# Substitutions in a minibinder against 2-dehydro-3-deoxyphosphogluconate aldolase

The target was 2-dehydro-3-deoxyphosphogluconate aldolase from Coriobacteriales.

Target sequence: MKADSFPTVTVIARGLSFTQLRLIAEQMALTGIHSMEVSLVGERACEDICSLRAEFGNRLLIGAGTILSLEDAKRAIAAGASFLLSPVQFTEEIIDFAHKNGVLAIPSGLTPTEIHEQLVRGADIIKVFPAARMTPAYLKDIRAPLGNIPIMAVGGINAQNIKSYLDAGARHVGLGAGCFQSEDLESLNAKGIKHSLERLVQYERIDSVV

Starting binder sequence: SEEEERRREIKRLVVELLKLKYGDRISDEEAEERAEDVLNNLKSPFQLEVYLPKLRREVAEERRRRRRRGRRGRR

Computed backbone of the complex, before any changes:
Amino acid sequence: MKADSFPTVTVIARGLSFTQLRLIAEQMALTGIHSMEVSLVGERACEDICSLRAEFGNRLLIGAGTILSLEDAKRAIAAGASFLLSPVQFTEEIIDFAHKNGVLAIPSGLTPTEIHEQLVRGADIIKVFPAARMTPAYLKDIRAPLGNIPIMAVGGINAQNIKSYLDAGARHVGLGAGCFQSEDLESLNAKGIKHSLERLVQYERIDSVV
Amino acid sequence: SEEEERRREIKRLVVELLKLKYGDRISDEEAEERAEDVLNNLKSPFQLEVYLPKLRREVAEERRRRRRRGRRGRR
Repeated sequence: MKADSFPTVTVIARGLSFTQLRLIAEQMALTGIHSMEVSLVGERACEDICSLRAEFGNRLLIGAGTILSLEDAKRAIAAGASFLLSPVQFTEEIIDFAHKNGVLAIPSGLTPTEIHEQLVRGADIIKVFPAARMTPAYLKDIRAPLGNIPIMAVGGINAQNIKSYLDAGARHVGLGAGCFQSEDLESLNAKGIKHSLERLVQYERIDSVV
Repeated sequence: SEEEERRREIKRLVVELLKLKYGDRISDEEAEERAEDVLNNLKSPFQLEVYLPKLRREVAEERRRRRRRGRRGRR
């Protein structure tokens, strides 16, 4: 997969049960939000990724988050992850391994130096976290000297502020479980989950590829 | 081969799971199509090895739910 076709919106599903993950994935497939990241933390992580891949792999991109080492990257890719996200930078070795396996590498960089170094190492998209603490103006400031670079803004982004980050030049956004109502997650309310996703679909690109 | 046997078992179990969950609300053709999608989404032997035990557990749980509703017991 090429970064050019990666979806605008990624749901970052941290701290959820598999039942909740599956419900979200099912509603994502029905609404047109196609990218889900599953945390690699915990004993179930590989099972969860593999199971979501099995049921939704032809409708959703299933990626792995919290990749902190080459071993994490190997585990995630073996389980079927299509992209790797991290709260930290990737080494060249991690990026090369992901690319060798046809997987996108999405490390984090907060400062111009960190972002530039990850791009030089071959990262496909750079996660800027925590985006809301830095505001959209920060993204404009970064892009002035670095140009039109592929940024995914993550942290504090919701349906009310997502447009301002896209307008500031983020090509992608990541939204945590906070984009859903807590009650809908707790009660497994499919209609409520669907409603929350529908508020985001207007920002999704029409030509995104699964 | 061992991989082919796992794929056959996965296909059979996915079809059974869908019929247990949805009954008459899913046609045989749709259940087969969704099972084939599952097989196509699993790209490596490792993914089959991870998925099959989980699938077996899920099917076993649905079989127990069916028995509690009395379907198998006929009273």

All structures and changes in binding described here were predicted by computer, not measured in the laboratory.

## The third helix of the binder

Round 1 introduced Y51F, which ranked far lower than the parent sequence, at this stage the starting design. Tyr51, in the binder's third helix, had packed against Ser51 and Ala54 of the target. Phenylalanine keeps the aromatic ring and lacks only the hydroxyl group, yet the variant could not be placed on the target with confidence. The hydroxyl had no identified hydrogen bond to the target, so the contacts left the size of the drop unexplained.

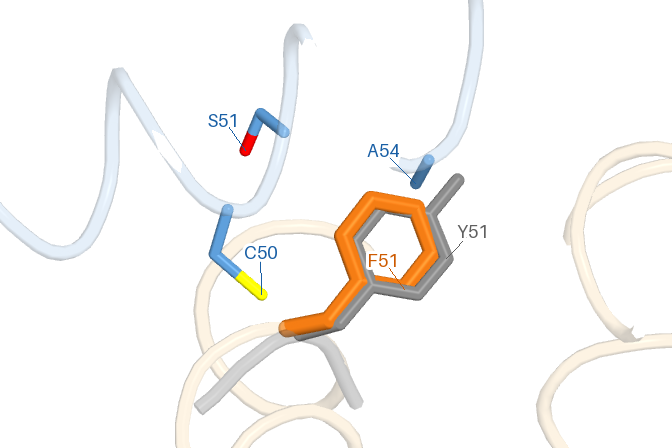
Y51F beside target Cys50, Ser51 and Ala54, with the old side chain in gray, the new one in orange and target residues in blue. Dashes in these pictures mark polar contacts in a single prediction; a bond that most other predictions lack is treated as absent in the text.

In round 2, A60P scored far below the parent sequence. Ala60 lay farther along the same helix and made no lasting contact with the target, but its replacement left the binding pose uncertain. Proline lacks the amide hydrogen needed for helical hydrogen bonding, so it may have distorted the helix that presented several interface residues.

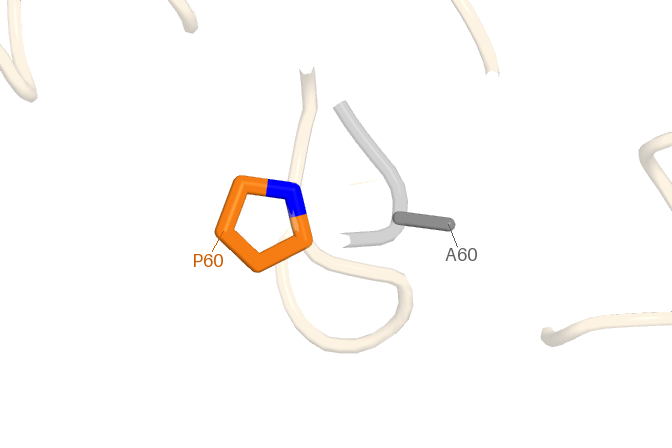
A60P overlaid on the parent's pose, with no target residue near enough to be drawn.

The substitution in round 3, R57F, was predicted to be very harmful. Binder Arg57, also in the third helix, had formed a salt bridge with target Glu47, and no reliable complex emerged with phenylalanine in its place. An uncharged ring cannot form that bridge, which suggested that the charge pair helped to locate the helix.

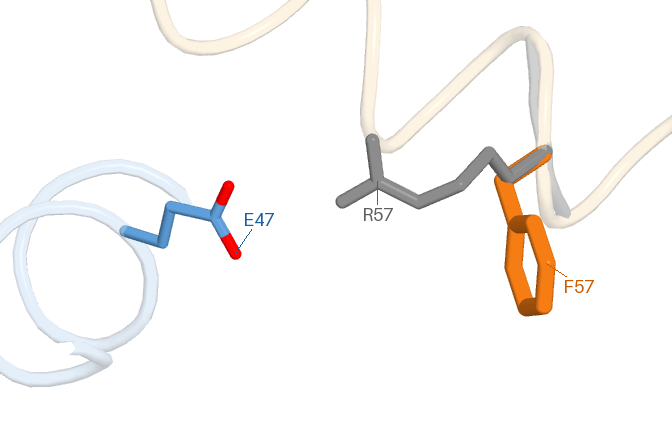
R57F overlaid on the parent's pose, near target Glu47.

## The connecting loop and its flanking helices

Round 4 tested K43Q, which ranked about level with the parent sequence. Lys43, in the loop between the binder's second and third helices, had placed a positive charge close to target Arg53. Glutamine removed that pairing of like charges and formed a hydrogen bond with the arginine. The local chemistry looked more favorable but brought no predicted advantage, and lysine was retained.

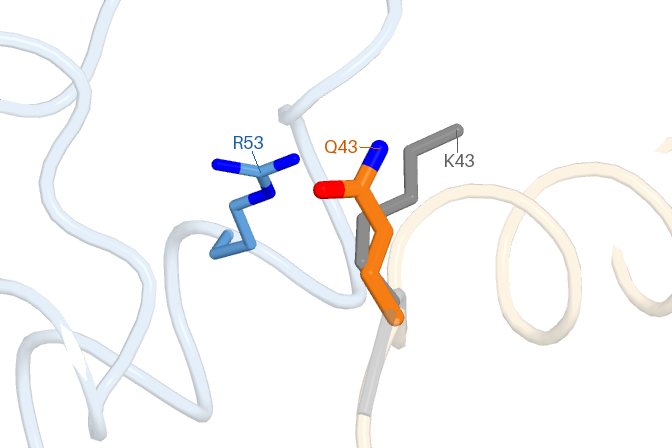
K43Q next to target Arg53.

K43Y, in round 5, was predicted to bind far worse. Like glutamine, tyrosine removed the positive charge near target Arg53, but this variant had no well-defined pose. Since the position had accepted both lysine and glutamine, the likelier difficulty was fitting a bulky, rigid ring where flexible side chains had served.

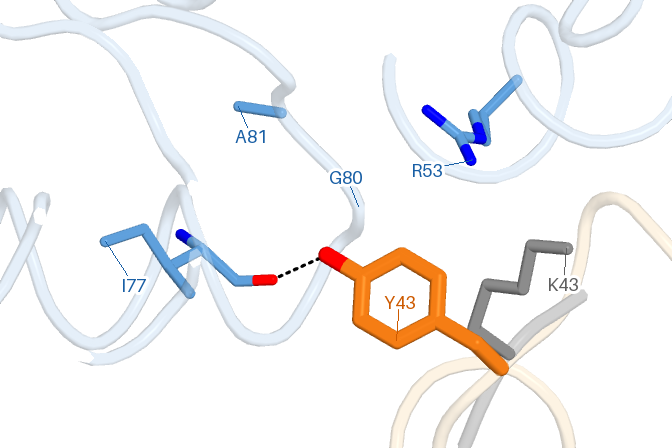
K43Y among target Arg53, Ile77, Gly80 and Ala81.

In round 6, K54Y scored below the parent sequence. Lys54, in the binder's third helix, had rested against target Phe18 and Ser51, and tyrosine touched the same two residues. Elsewhere, binder Asp37 lost its hydrogen bond to target Asn58. The ring may have shifted the binder slightly, and it also removed a positive charge from the neighborhood of target Glu47.

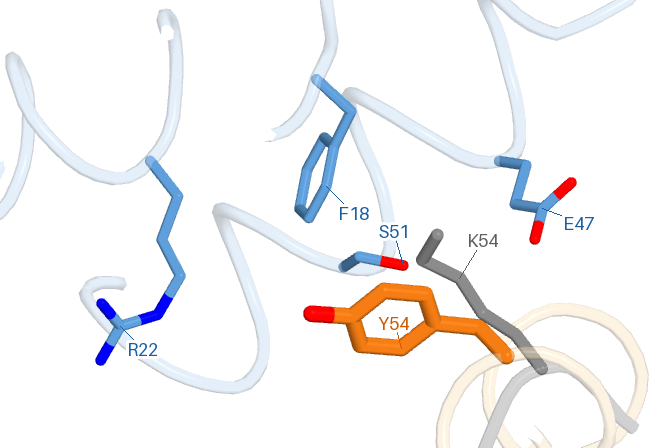
K54Y with target Phe18, Arg22, Glu47 and Ser51.

Round 7 brought V38E, and the design ranked much lower. Val38, in the binder's second helix, had packed on target Ala54, and with glutamate there the predicted docking became unreliable. The methyl group of alanine offers a carboxylate no polar partner, and target Glu55 lay nearby. Added length, partial burial of a charge and repulsion could each have contributed.

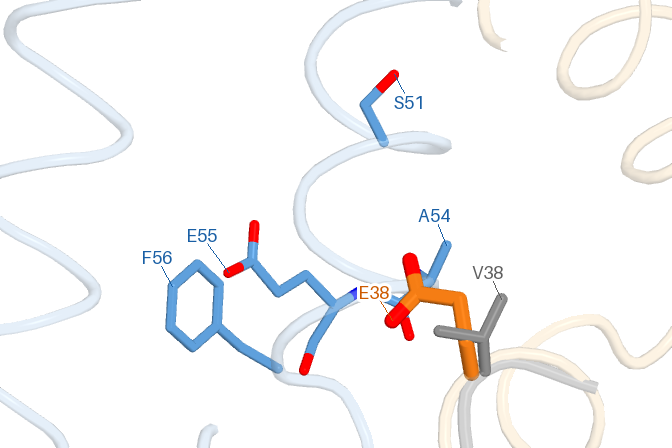
V38E overlaid on the parent's pose, facing target Ser51, Ala54, Glu55 and Phe56.

The V50T substitution of round 8 was predicted to be harmful. Threonine resembles valine in shape, and it preserved this third-helix position's packing against target Glu47 and Cys50. Binder Phe46 even gained a contact with target Ala79, and binder Gln47 one with target Gly80, although the hydrogen bond from binder Asp37 to target Asn58 disappeared. Exchanging a methyl group for a hydroxyl probably suited this packed site poorly, and the extra contacts did not compensate.

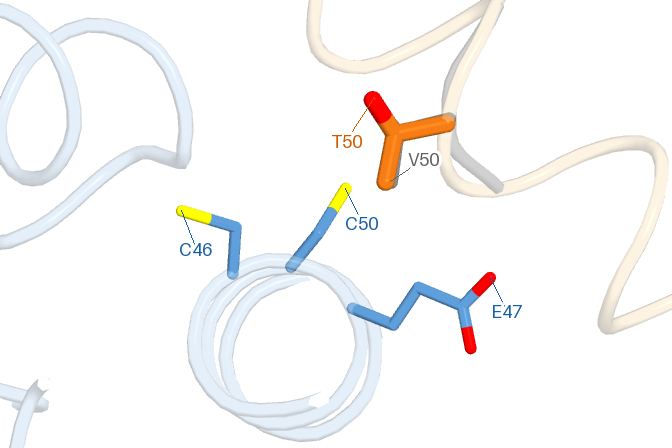
V50T against target Cys46, Glu47 and Cys50.

With Q47T, in round 9, the design scored far below the parent sequence. Gln47, early in the binder's third helix, had packed against both Cys50 and Ala79 of the target, residues from two different helices. The threonine variant gave no trustworthy pose. Its short, branched side chain may have been unable to span the two, and it is also less favorable in a helix than glutamine.

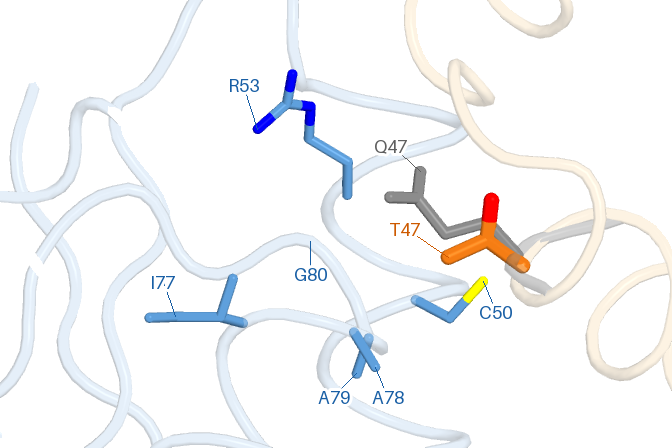
Q47T overlaid on the parent's pose, with target Cys50, Arg53, Ile77, Ala78, Ala79 and Gly80.

Round 10 examined S44T, which was predicted to bind much worse. Ser44, in the binder's connecting loop, had only grazed target Ala78, yet one added methyl group left the complex without a dependable arrangement. So marginal a contact did not account for so large a change.

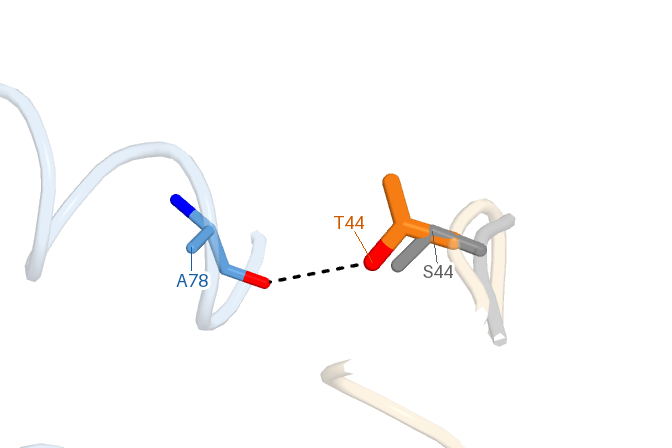
S44T near target Ala78.

In round 11, V38A ranked higher than the parent sequence. Alanine packed on target Ala54 just as valine had, so the gain came without a new contact. A smaller side chain may have let the binder's second helix settle more comfortably against the target, and alanine also favors helix formation more than valine does. Either reading was compatible with the poor result for the longer, charged glutamate. The Ala38 design became the parent sequence.

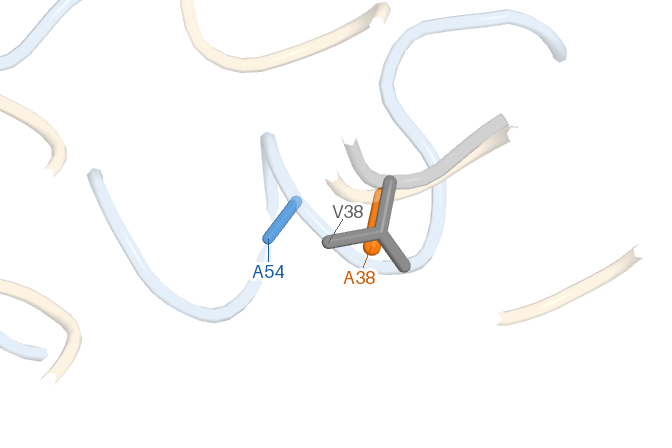
V38A facing target Ala54.

E58H, the substitution in round 12, scored far below this new parent. Glu58, in the binder's third helix, had made only a glancing contact with target Phe18. Histidine might in principle have stacked against that ring, but no convincing pose was obtained. The slight original contact offered little explanation, although losing glutamate's charge or its preference for helices could have affected the binder itself.

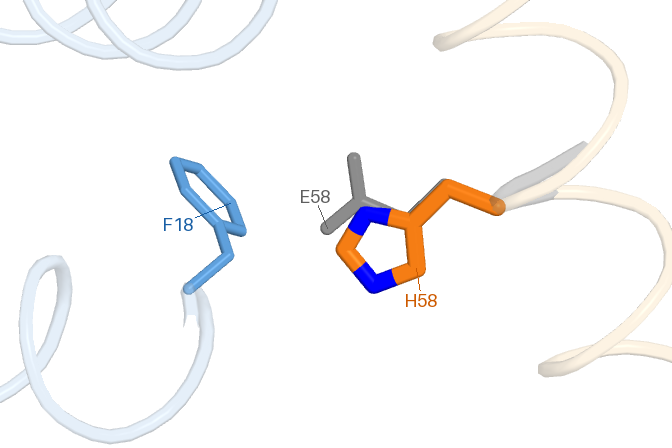
E58H overlaid on the parent's pose, near target Phe18.

Round 13 repeated S44T, now alongside Ala38, and it was predicted to be harmless. Threonine brushed target Ala78 as lightly as serine did. The contrast with round 10 suggested that threonine was not inherently unsuitable in this loop, and that the Ala38 design may have tolerated a small disturbance better than the starting one. With nothing gained, serine stayed.

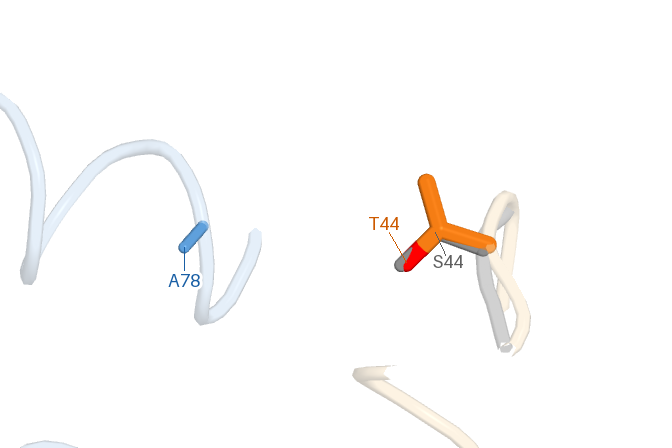
S44T in the Ala38 design, near target Ala78.

## Binder residues around target Arg22 and Phe18

Round 14 introduced K21W, which was predicted to be helpful. Lys21, in the binder's first helix, had held its positive charge close to target Arg22. Tryptophan removed that repulsion and packed against the arginine, whose flat, charged group is a good partner for an aromatic ring. The neighboring binder residue, Tyr22, gained hydrogen bonds to target Arg22 and Glu26. These gains apparently outweighed a new approach of like charges between binder Arg34 and target Arg59. Trp21 was carried forward with Ala38 in the parent sequence.

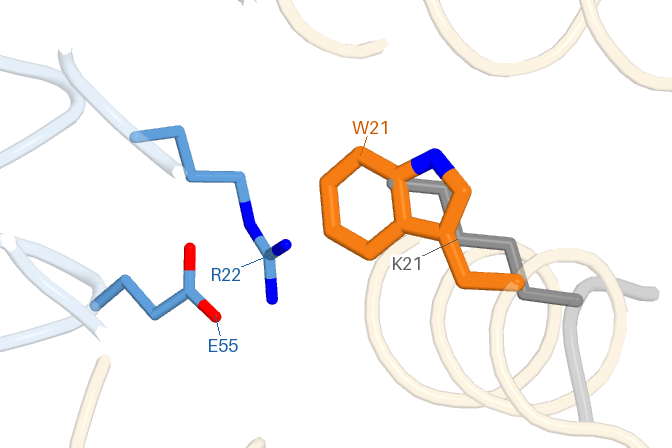
K21W beside target Arg22 and Glu55.

Y51F was tried again in round 15 and ranked far lower than the updated parent. This time a pose was obtained, in which phenylalanine still packed on target Ser51 and Ala54. However, binder Asn41 lost its packing against target Asn58, and binder Glu58 lost the packing it had by then established on target Phe18. Together with round 1, this suggested that the tyrosine hydroxyl helped to maintain the wider interface, though how it did so remained unclear.

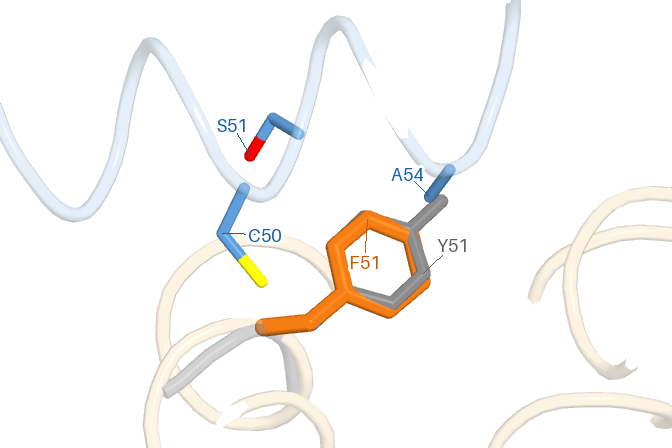
Y51F in the Trp21 and Ala38 design, with target Cys50, Ser51 and Ala54.

In round 16, E58H was predicted to bind far worse than the parent sequence. Binder Glu58 now lay against target Phe18, and replacing it with histidine again left the pose unresolved. The substitution had fared similarly when that contact was only slight, so lost packing was unlikely to be the whole cause.

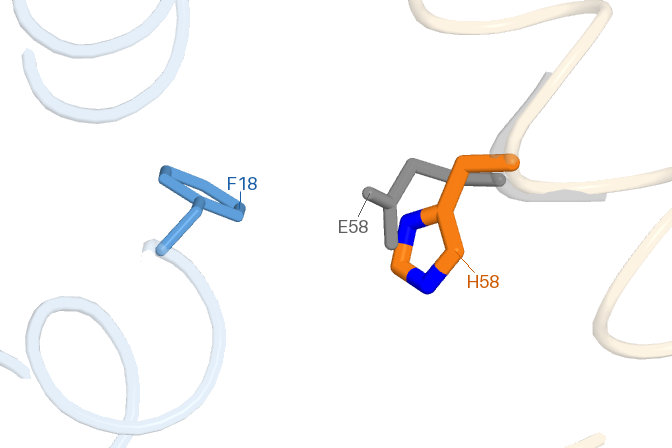
E58H overlaid on the pose of the Trp21 and Ala38 parent, near target Phe18.

Round 17 tested W21E, which scored below the parent sequence. Glutamate formed a salt bridge with target Arg22 in place of the tryptophan packing, while binder Tyr22 lost its hydrogen bond to that arginine. Complementary charge was therefore not enough to match the ring. An exposed salt bridge competes with water, and tryptophan may also have held the arginine where Tyr22 could reach it. Tryptophan was retained.

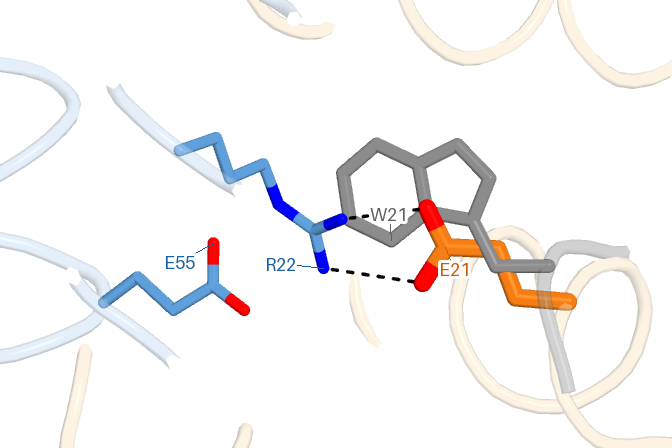
W21E beside target Arg22 and Glu55.

## What the predictions favor at this site

The best design was that of round 14, which combined V38A and K21W. It ranked far higher than the starting design, and its interface was predicted with confidence.

Final binder sequence: SEEEERRREIKRLVVELLKLWYGDRISDEEAEERAEDALNNLKSPFQLEVYLPKLRREVAEERRRRRRRGRRGRR

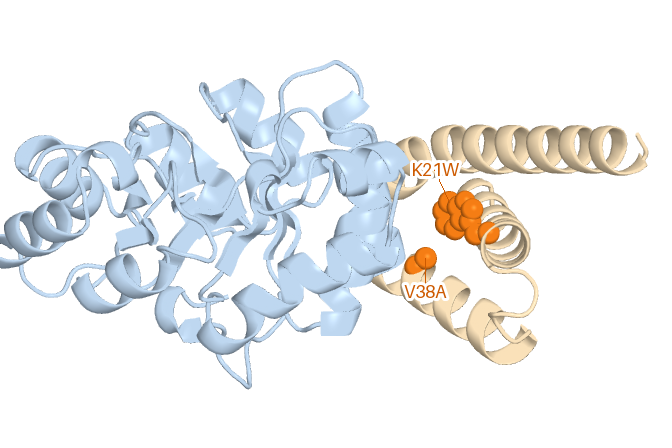
The final complex, with the target in pale blue, the binder in pale orange and the side chains that differ from the start as orange spheres.

The modelled interface centered on the target helix bearing Glu47, Cys50, Ser51 and Ala54, and on the loop after it. Binder Ala38, Leu42 and Tyr51 gathered around target Ala54. Binder Asn41 made hydrogen bonds to the target backbone at Arg53, Ala54 and Asn58, with binder Asp37 also bonding to Asn58, while binder Phe46 covered target Ala78. Asp37, Asn41, Leu42 and Phe46 were never varied, so their importance was inferred from the structure alone.

Among the binder positions tested, the predictions favored a small nonpolar side chain at 38, nonpolar valine at 50, the longer glutamine at 47 and tyrosine with its hydroxyl at 51. They also favored positive charges facing the target's acidic patch, where binder Arg57 paired with Glu47 and binder Lys54 with Asp48 in the final model. Against target Arg22, tryptophan at binder position 21 was preferred to either charge tried, with binder Tyr22 supplying hydrogen bonds beside it.

Binder position 43 tolerated glutamine, and position 44 tolerated threonine in the Ala38 design, but neither offered a gain. The predictions argued against glutamate at 38, threonine at 47 or 50, the aromatic replacements tried at 43, 54 and 57, histidine in place of Glu58, and proline at 60 in the binder's third helix.